# A minibinder against a PilT domain protein

A lysine stands out from one helix of the target, a PilT protein domain protein from Chromatiaceae, offering both a positive charge and a long hydrocarbon stem. The site around it combines a nonpolar patch, acidic side chains and exposed backbone. A 93-residue minibinder meets it mainly through helices 1 and 5. All structures here are computed, and each binding outcome is a prediction drawn from a modelled interface, not a measurement.

Target sequence: MRVLLDTHTLLWALHQPAALSTTAQEVIGSAENLVCVSLVSLWECAIKSSIGKLDLPADFFEAIPKAGYCVLQIEIPHLTAYRGLPMHHRDPFDRLLVAQAQTSSLVLVTRDPGIAKYDVRTLLA

Starting binder sequence: HKLAEREAKRLQHAASDDAEFRKRFDKKFPGLLVEKTTENGEKIYEPDEEVAKKYSNEEVLEFLIDYYKKKGLESYTLLAQNDLDYVRRKRAQ

Modelled complex:
């Protein structure tokens, strides 16, 4: 499988993998799957850390790509797809993740029921 | 069978960044990590597929976790530990 983690799923995968659904644990843990993390999620983490809302290890941003996760950059097609999204969800980070999942044909791993309203394949986190 | 792609990438990064890592790894896993030179003259480190058959992902992950802990690399340690826990759980089934 080729999957994209949303921001909350990424943080669970790091700190509390047992809190993930059994299916999410199997998909993330299996070496046969491509597990992606977006710069959008890393940027959200950086914002929250900078304002004291999220506590991260000093090596967090460096470790993600070096642990073998695929880090998605932000590309113009993602922004184009973002503009066309219906307004089911107001969080701009989550909306851009939806746009990236659509344009890159990735299954979005999320627990947010608002994301399920989009034309995107989802897997329950 | 071969090492998982994530473990191979971890080894390449650690071996590229730390010559002491390379020395200790080669002592523990003789012949597993091979230095290659690209056409651009860049040194890279890749697992040898035949030698990798002698070792498990568990052994390699255990070595990496010990290295990361000694270096104080918390996120690297957590991610590798989560992969090790998954591999152990699958073998227990």
């Amino acid at each position: 499988m080729r999957v994209l983690l949303d921001t909350h799923t990424l943080l669970w995968a790091l700190h509390q993998p047992a809190a993930l659904s059994t299916t999410a644990q199997e998909v993330i843990g299996s070496a046969e799957n491509l597990v992606c993390v977006s710069l959008v999620s890393l940027w959200e983490c950086a914002i929250k850390s900078s304002i004291g809302k999220l506590d991260l290890p000093a090596d967090f941003f460096e470790a993600i790509p070096k642990a073998g996760y695929c880090v998605l950059q932000i590309e113009i097609p993602h922004l184009t797809a973002y503009r066309g999204l219906p307004m089911h969800h107001r969080d701009p980070f989550d909306r851009l993740l939806v746009a990236q999942a659509q344009t890159s044909s990735l299954v979005l791993v999320t627990r947010d029921p608002g994301i399920a309203k989009y034309d995107v394949r989802t897997l329950l986190a | 069978h071969k090492l998982a792609e994530r473990e191979a990438k971890r080894l390449q990064h650690a071996a590229s960044d730390d010559a002491e890592f390379r020395k200790r790894f080669d002592k523990k896993f003789p012949g597993l990590l091979v230095e290659k030179t690209t056409e651009n003259g860049e040194k890279i480190y890749e697992p040898d597929e035949e030698v990798a058959k002698k070792y498990s992902n568990e052994e390699v992950l255990e070595f990496l976790i010990d290295y990361y802990k000694k270096k104080g690399l918390e996120s690297y340690t957590l991610l590798a530990q989560n992969d090790l826990d998954y591999v152990r759980r699958k073998r227990a089934q």

That lysine is target K66. Mutations always belong to the binder. Each variant is built on the running best, initially the starting design, and compared with it. Its mutations carry forward only if it becomes the new running best.

## Helix 5 and its neighbors

What does S75D do to the helix 5 serine that touches target D59 and hydrogen-bonds to it through both side chain and backbone? It brings a large predicted loss. D75 keeps the backbone bond, bonds to target H15 and contacts target L14, P57 and F60, but the side-chain bond to D59 is gone. Replacing that bond with two neighboring negative charges is the likely cost.

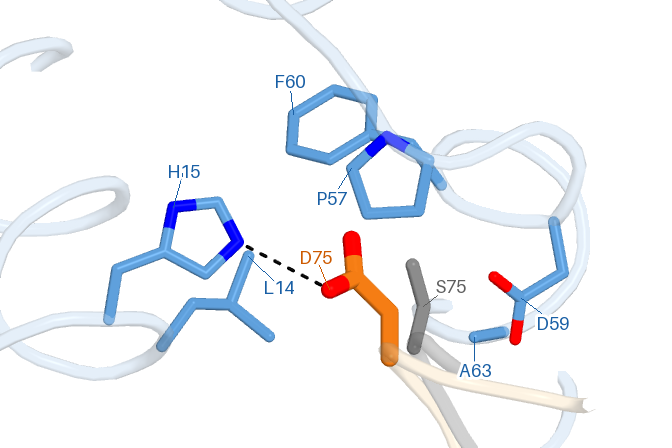
S75D is shown with the old side chain in gray, the new one in orange, and target L14, H15, P57, D59, F60 and A63 in blue. Only one of the repeated predictions is pictured each time, with dashes for its possible hydrogen bonds; the text goes by what most predictions agree on, which may be fewer bonds.

How does H13E+S75L+N82W fare, given that H13 rests on target K66, S75 bonds to target D59, and N82 bonds to the backbone of target A13 and L14? Predicted binding is reduced. L75 reaches nonpolar target residues including F60 and I64, and W82 spreads across target P17, L20 and I28. E13 still touches K66, but binder D17 loses its salt bridge to that lysine. The added packing may not repay the lost polar bonds, though no mutation can be singled out.

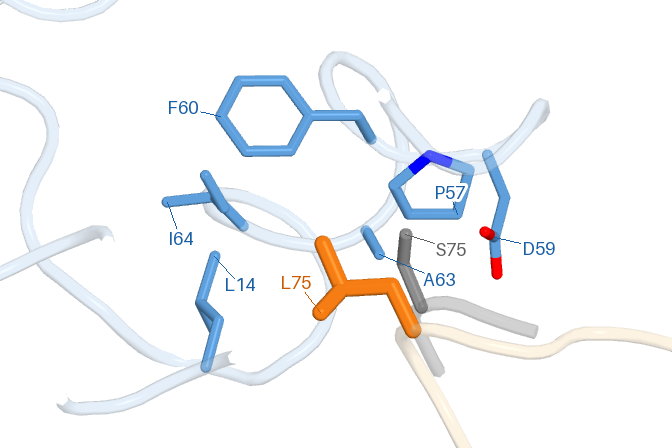
S75L is shown with target L14, P57, D59, F60, A63 and I64.

## Along helix 1

What follows from E5P+S16L, at two helix 1 positions with no steady target contact? The pair gives a predicted gain and becomes the running best. P5 now lies against target A31, while L16 stays clear of the target. Proline often suits the first turn of a helix and may steady it here, but either mutation could be responsible.

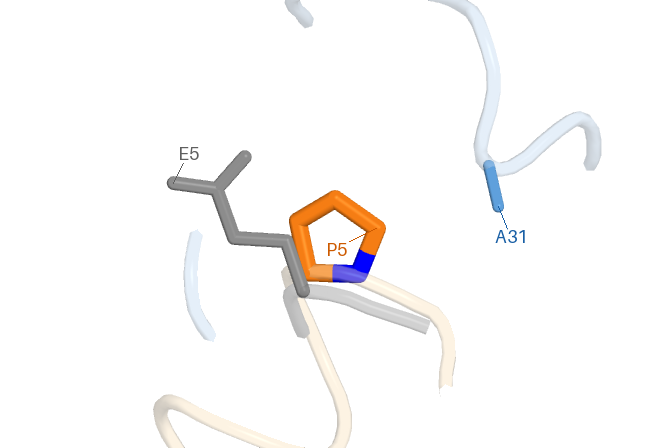
E5P is shown beside target A31.

Does E7N matter, when this helix 1 glutamate has no lasting contact with the target? Predicted binding is improved, and E7N joins the running best. N7 makes no steady contact either, while its binder neighbor R6 picks up packing against target A67 and drops a bond to the backbone of target G29. These shifts do not clearly explain the gain.

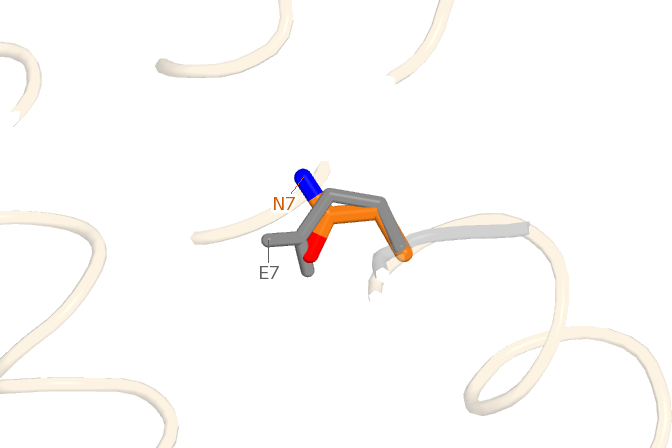
E7N is shown with no target residue close enough to draw.

What happens when D17L replaces the helix 1 aspartate that forms a salt bridge with target K66? The result is a predicted loss. L17 finds no steady partner, and the missing charge pair is the probable cause.

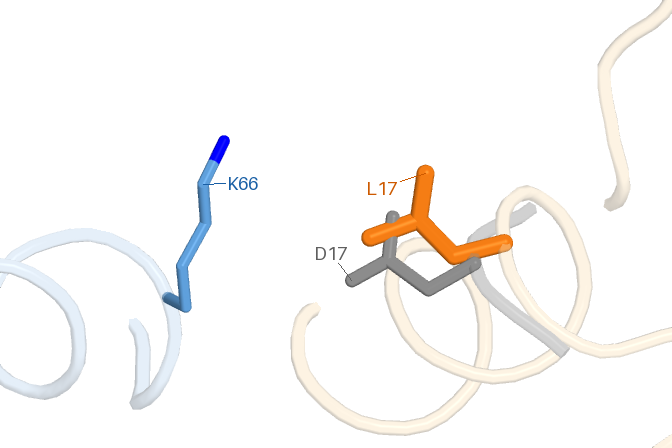
D17L is shown with target K66.

What about H13E+D17W+N82V, which changes H13 and D17, both in contact with target K66, and the asparagine bonded to the backbone of target A13 and L14? This variant reduces predicted binding. E13 and W17 touch K66 without forming a salt bridge, and V82 only grazes target A13, I28 and G29. Lost polar bonds at both sites plausibly contribute, in unknown shares.

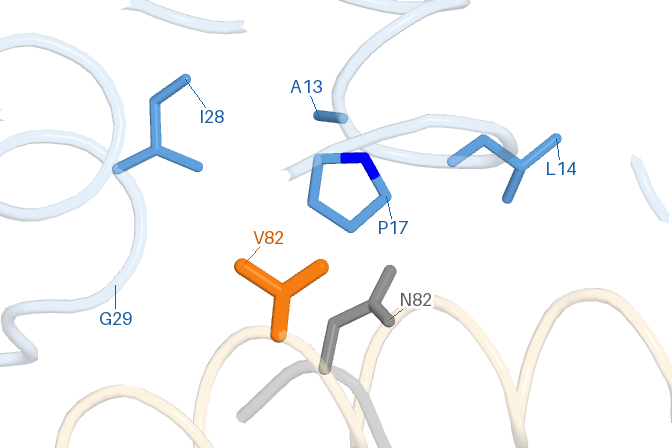
N82V is shown with target A13, L14, P17, I28 and G29.

How does D17Y, an aromatic ring with a hydroxyl, compare with the aspartate paired to target K66? Predicted binding is reduced. Y17 holds no steady target contact. Like leucine and tryptophan it lacks a negative charge, which suggests that charge is what this position supplies.

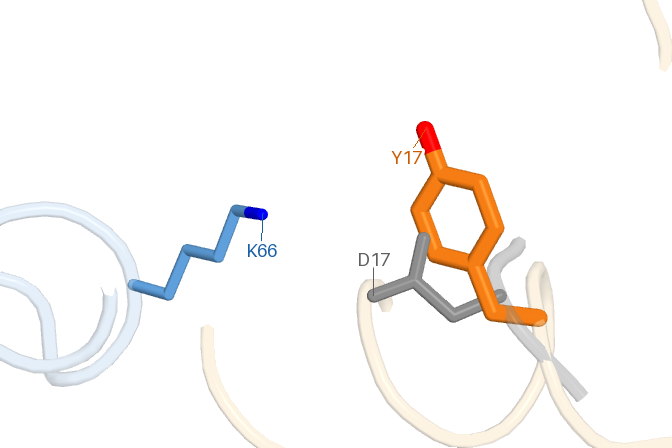
D17Y is shown with target K66.

## Across both contact helices

What comes of R10I+H13K+L78F, where the original residues lie against target A67, K66 and L14, respectively? A large predicted loss follows. I10 contacts target A67 and G68, and F78 stays on L14, but K13 leaves K66 and the salt bridge from binder D17 disappears. Repulsion between the two lysines is one possible reason, although H13K is not tested alone.

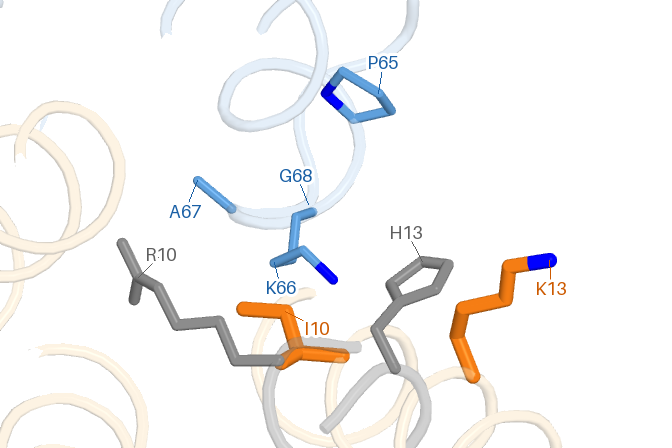
R10I and H13K are shown with target P65, K66, A67 and G68.

Where does D17Y+K90R lead, when D17 forms a salt bridge with target K66 and K90, on helix 5, forms one with target E26? Predicted binding is greatly reduced. Y17 has no steady partner, and R90 merely brushes E26. Since D17Y alone costs less, K90R appears to add to the damage, perhaps because arginine presents the same charge in a different geometry.

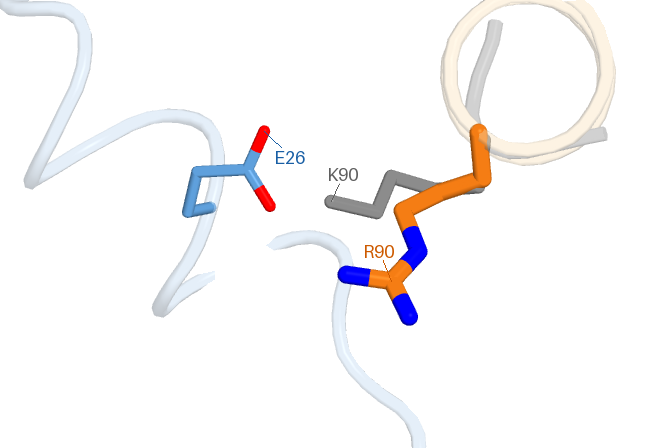
K90R is shown with target E26.

What is the effect of H13W+S75F, which puts large rings in place of the histidine on target K66 and the serine bonded to target D59? It is a predicted loss. W13 remains on K66, and F75 contacts target L14, H15, P57, F60, A63 and I64. However, neither F75 nor binder E74 now bonds to D59. As in the variant containing S75L, wider packing may be a poor trade for hydrogen bonding, though W13 could share the blame.

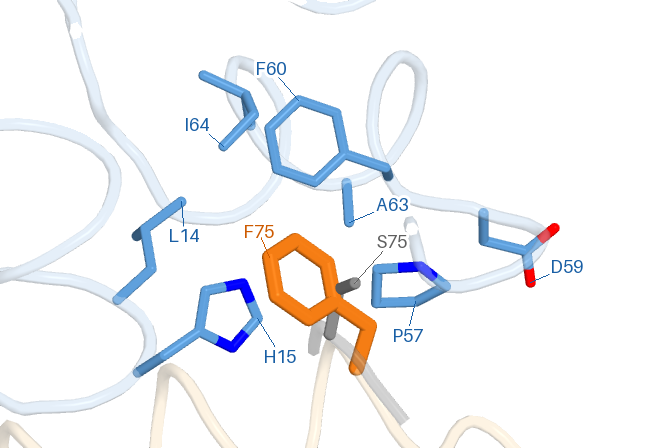
S75F is shown with target L14, H15, P57, D59, F60, A63 and I64.

Does L79I make a difference where the helix 5 leucine sits among target L14, A63, A67 and Y69? It does, and predicted binding is reduced. I79 keeps the other partners but no longer reaches Y69, and binder L78 loses contact with target L14. Binder R6 and R10 gain bonds to the target backbone, apparently without compensating. Isoleucine branches closer to the main chain, a shape that probably fits this patch less well.

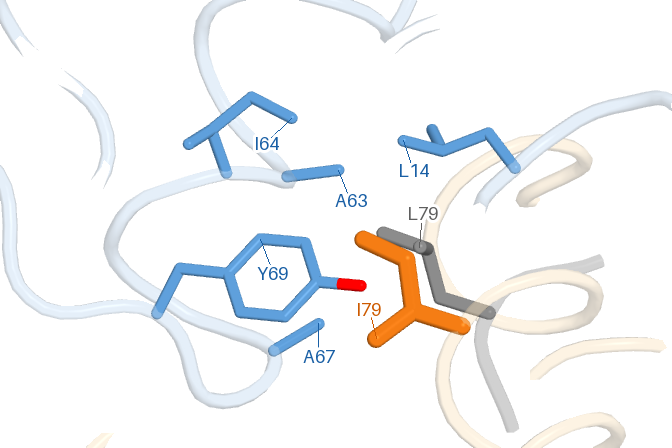
L79I is shown with target L14, A63, I64, A67 and Y69.

## The target's exposed backbone

How does the design respond to K9R+N82S, with K9 lying against target G68 and N82 bonded to the backbone of target A13 and L14? The predicted loss is large. R9 adds a bond to the G68 backbone, but S82 makes only faint contact with target A13 and P17. Serine may be too short to make the bonds that tryptophan and valine also miss at this position, although K9R cannot be ruled out as a cause.

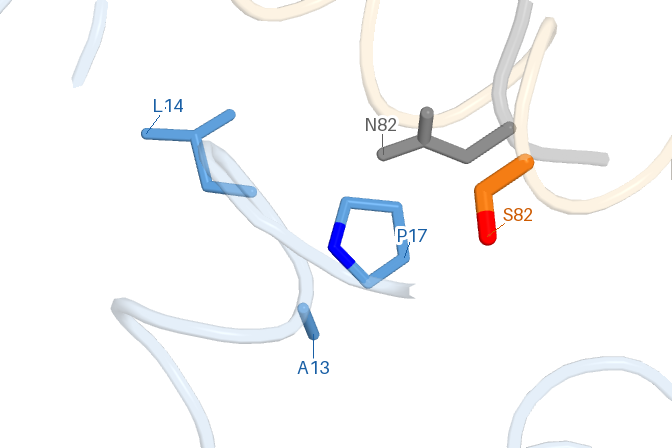
N82S is shown with target A13, L14 and P17.

What does R6F do to the helix 1 arginine that bonds to the backbone of target I28 and leans on target A67, G68 and Y69? It sharply reduces predicted binding. F6 only skims target G29, A31, A67 and G68. A rigid ring with no hydrogen-bond donor seems unable to replace arginine's flexible stem and polar tip.

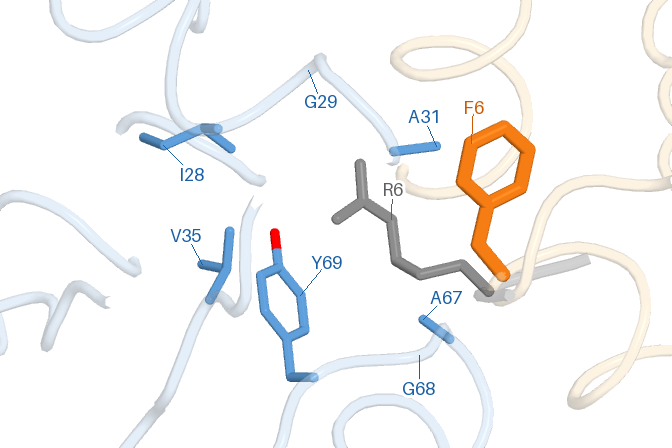
R6F is shown with target I28, G29, A31, V35, A67, G68 and Y69.

## Around the start of helix 5

And R6V+Y76R, which changes the arginine bonded to target I28 along with the tyrosine lying across target D59, E62, A63 and K66? This pair produces a large predicted loss. V6 touches only target G68. R76 makes a backbone hydrogen bond with D59 and contacts A63 and K66, but brings its positive charge close to that lysine. Both this repulsion and the missing R6 bond may contribute.

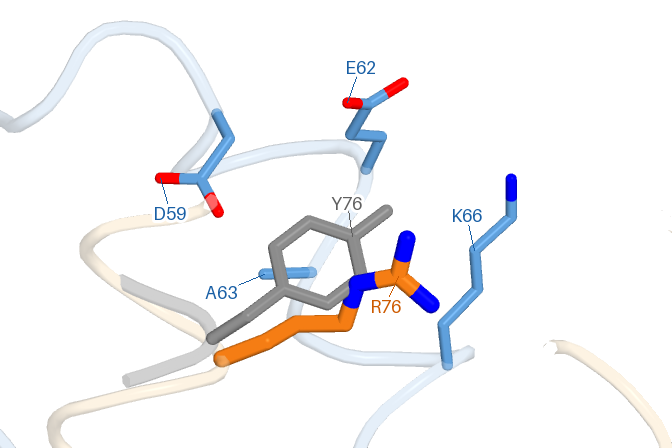
Y76R is shown with target D59, E62, A63 and K66.

What results from D17H+L73R, replacing the aspartate paired with target K66 and a loop leucine that just brushes target D59? Predicted binding is greatly reduced. R73 forms a salt bridge with target E62, while H17 has no steady contact. Losing the K66 pairing fits the other substitutions at binder position 17, but the contacts do not explain why this loss is so large.

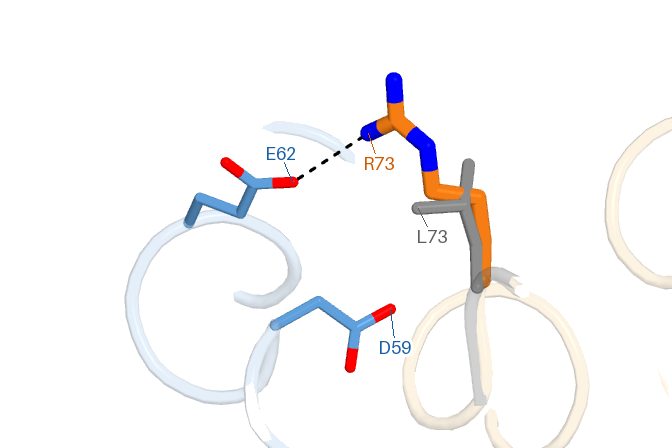
L73R is shown with target D59 and E62.

How does Q12R+T38D+Y76L fare, when Q12 on helix 1 and T38 on strand 1 have no steady target contact and Y76 covers target D59, E62, A63 and K66? It yields a predicted gain and becomes the running best. L76 makes a backbone hydrogen bond with D59 and nestles against target A63, K66 and A67, while binder R6 gains a bond to the backbone of target S30. A compact, uncharged side chain may suit the alanines and the lysine stem. R12 and D38 remain without steady contacts, but could still help indirectly.

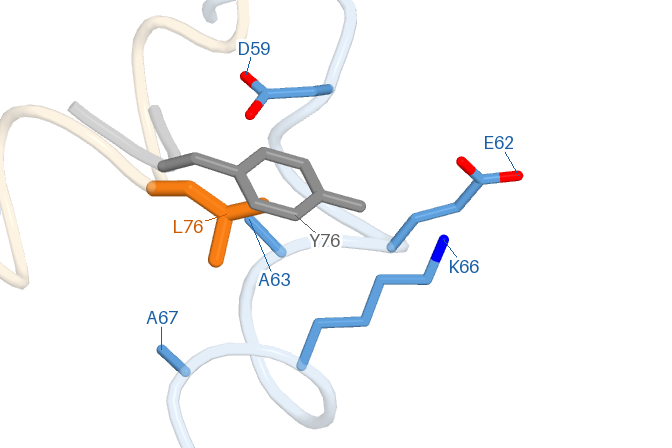
Y76L is shown with target D59, E62, A63, K66 and A67.

## The whole interface

The best design overall carries E5P+E7N+Q12R+S16L+T38D+Y76L. It shows a large predicted gain over the start, and its interface is modelled with confidence.

Its sequence: HKLAPRNAKRLRHAALDDAEFRKRFDKKFPGLLVEKTDENGEKIYEPDEEVAKKYSNEEVLEFLIDYYKKKGLESLTLLAQNDLDYVRRKRAQ

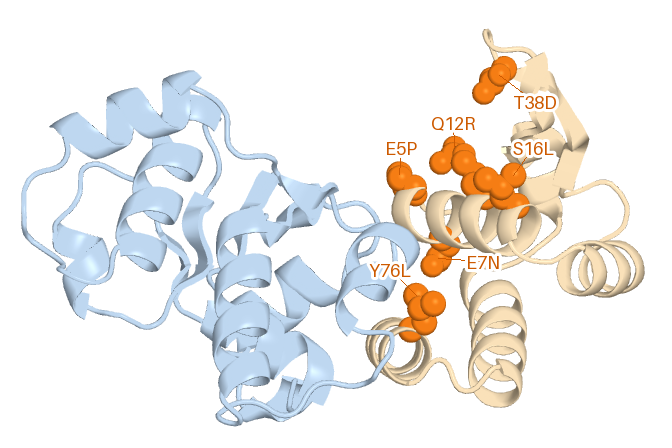
The final complex is shown with the target in pale blue, the binder in pale orange, and side chains that differ from the start as orange spheres.

On binder helix 1, the predictions favor arginine at position 6, bonding to the backbone of target I28 and S30, and a negatively charged aspartate at 17, paired with target K66. On helix 5 they favor leucine at 79, against target L14, A67 and Y69, and a small, neutral serine at 75, bonding to target D59. Single mutations support each of these preferences, as well as asparagine at 7, which has no steady target contact.

Combined mutations give more tentative support to binder N82 on the target backbone at A13, H13 and L76 against target K66, and P5 near the target loop at A31 and E32. Lysine appears preferable to arginine at binder position 90, although its salt bridge is not among the final design's contacts.

The predictions argue against placing like charges beside target D59 or K66, swapping binder L79 for isoleucine, and trading the polar side chains at binder positions 6, 17, 75 and 82 for nonpolar ones, even when the replacement touches more of the target.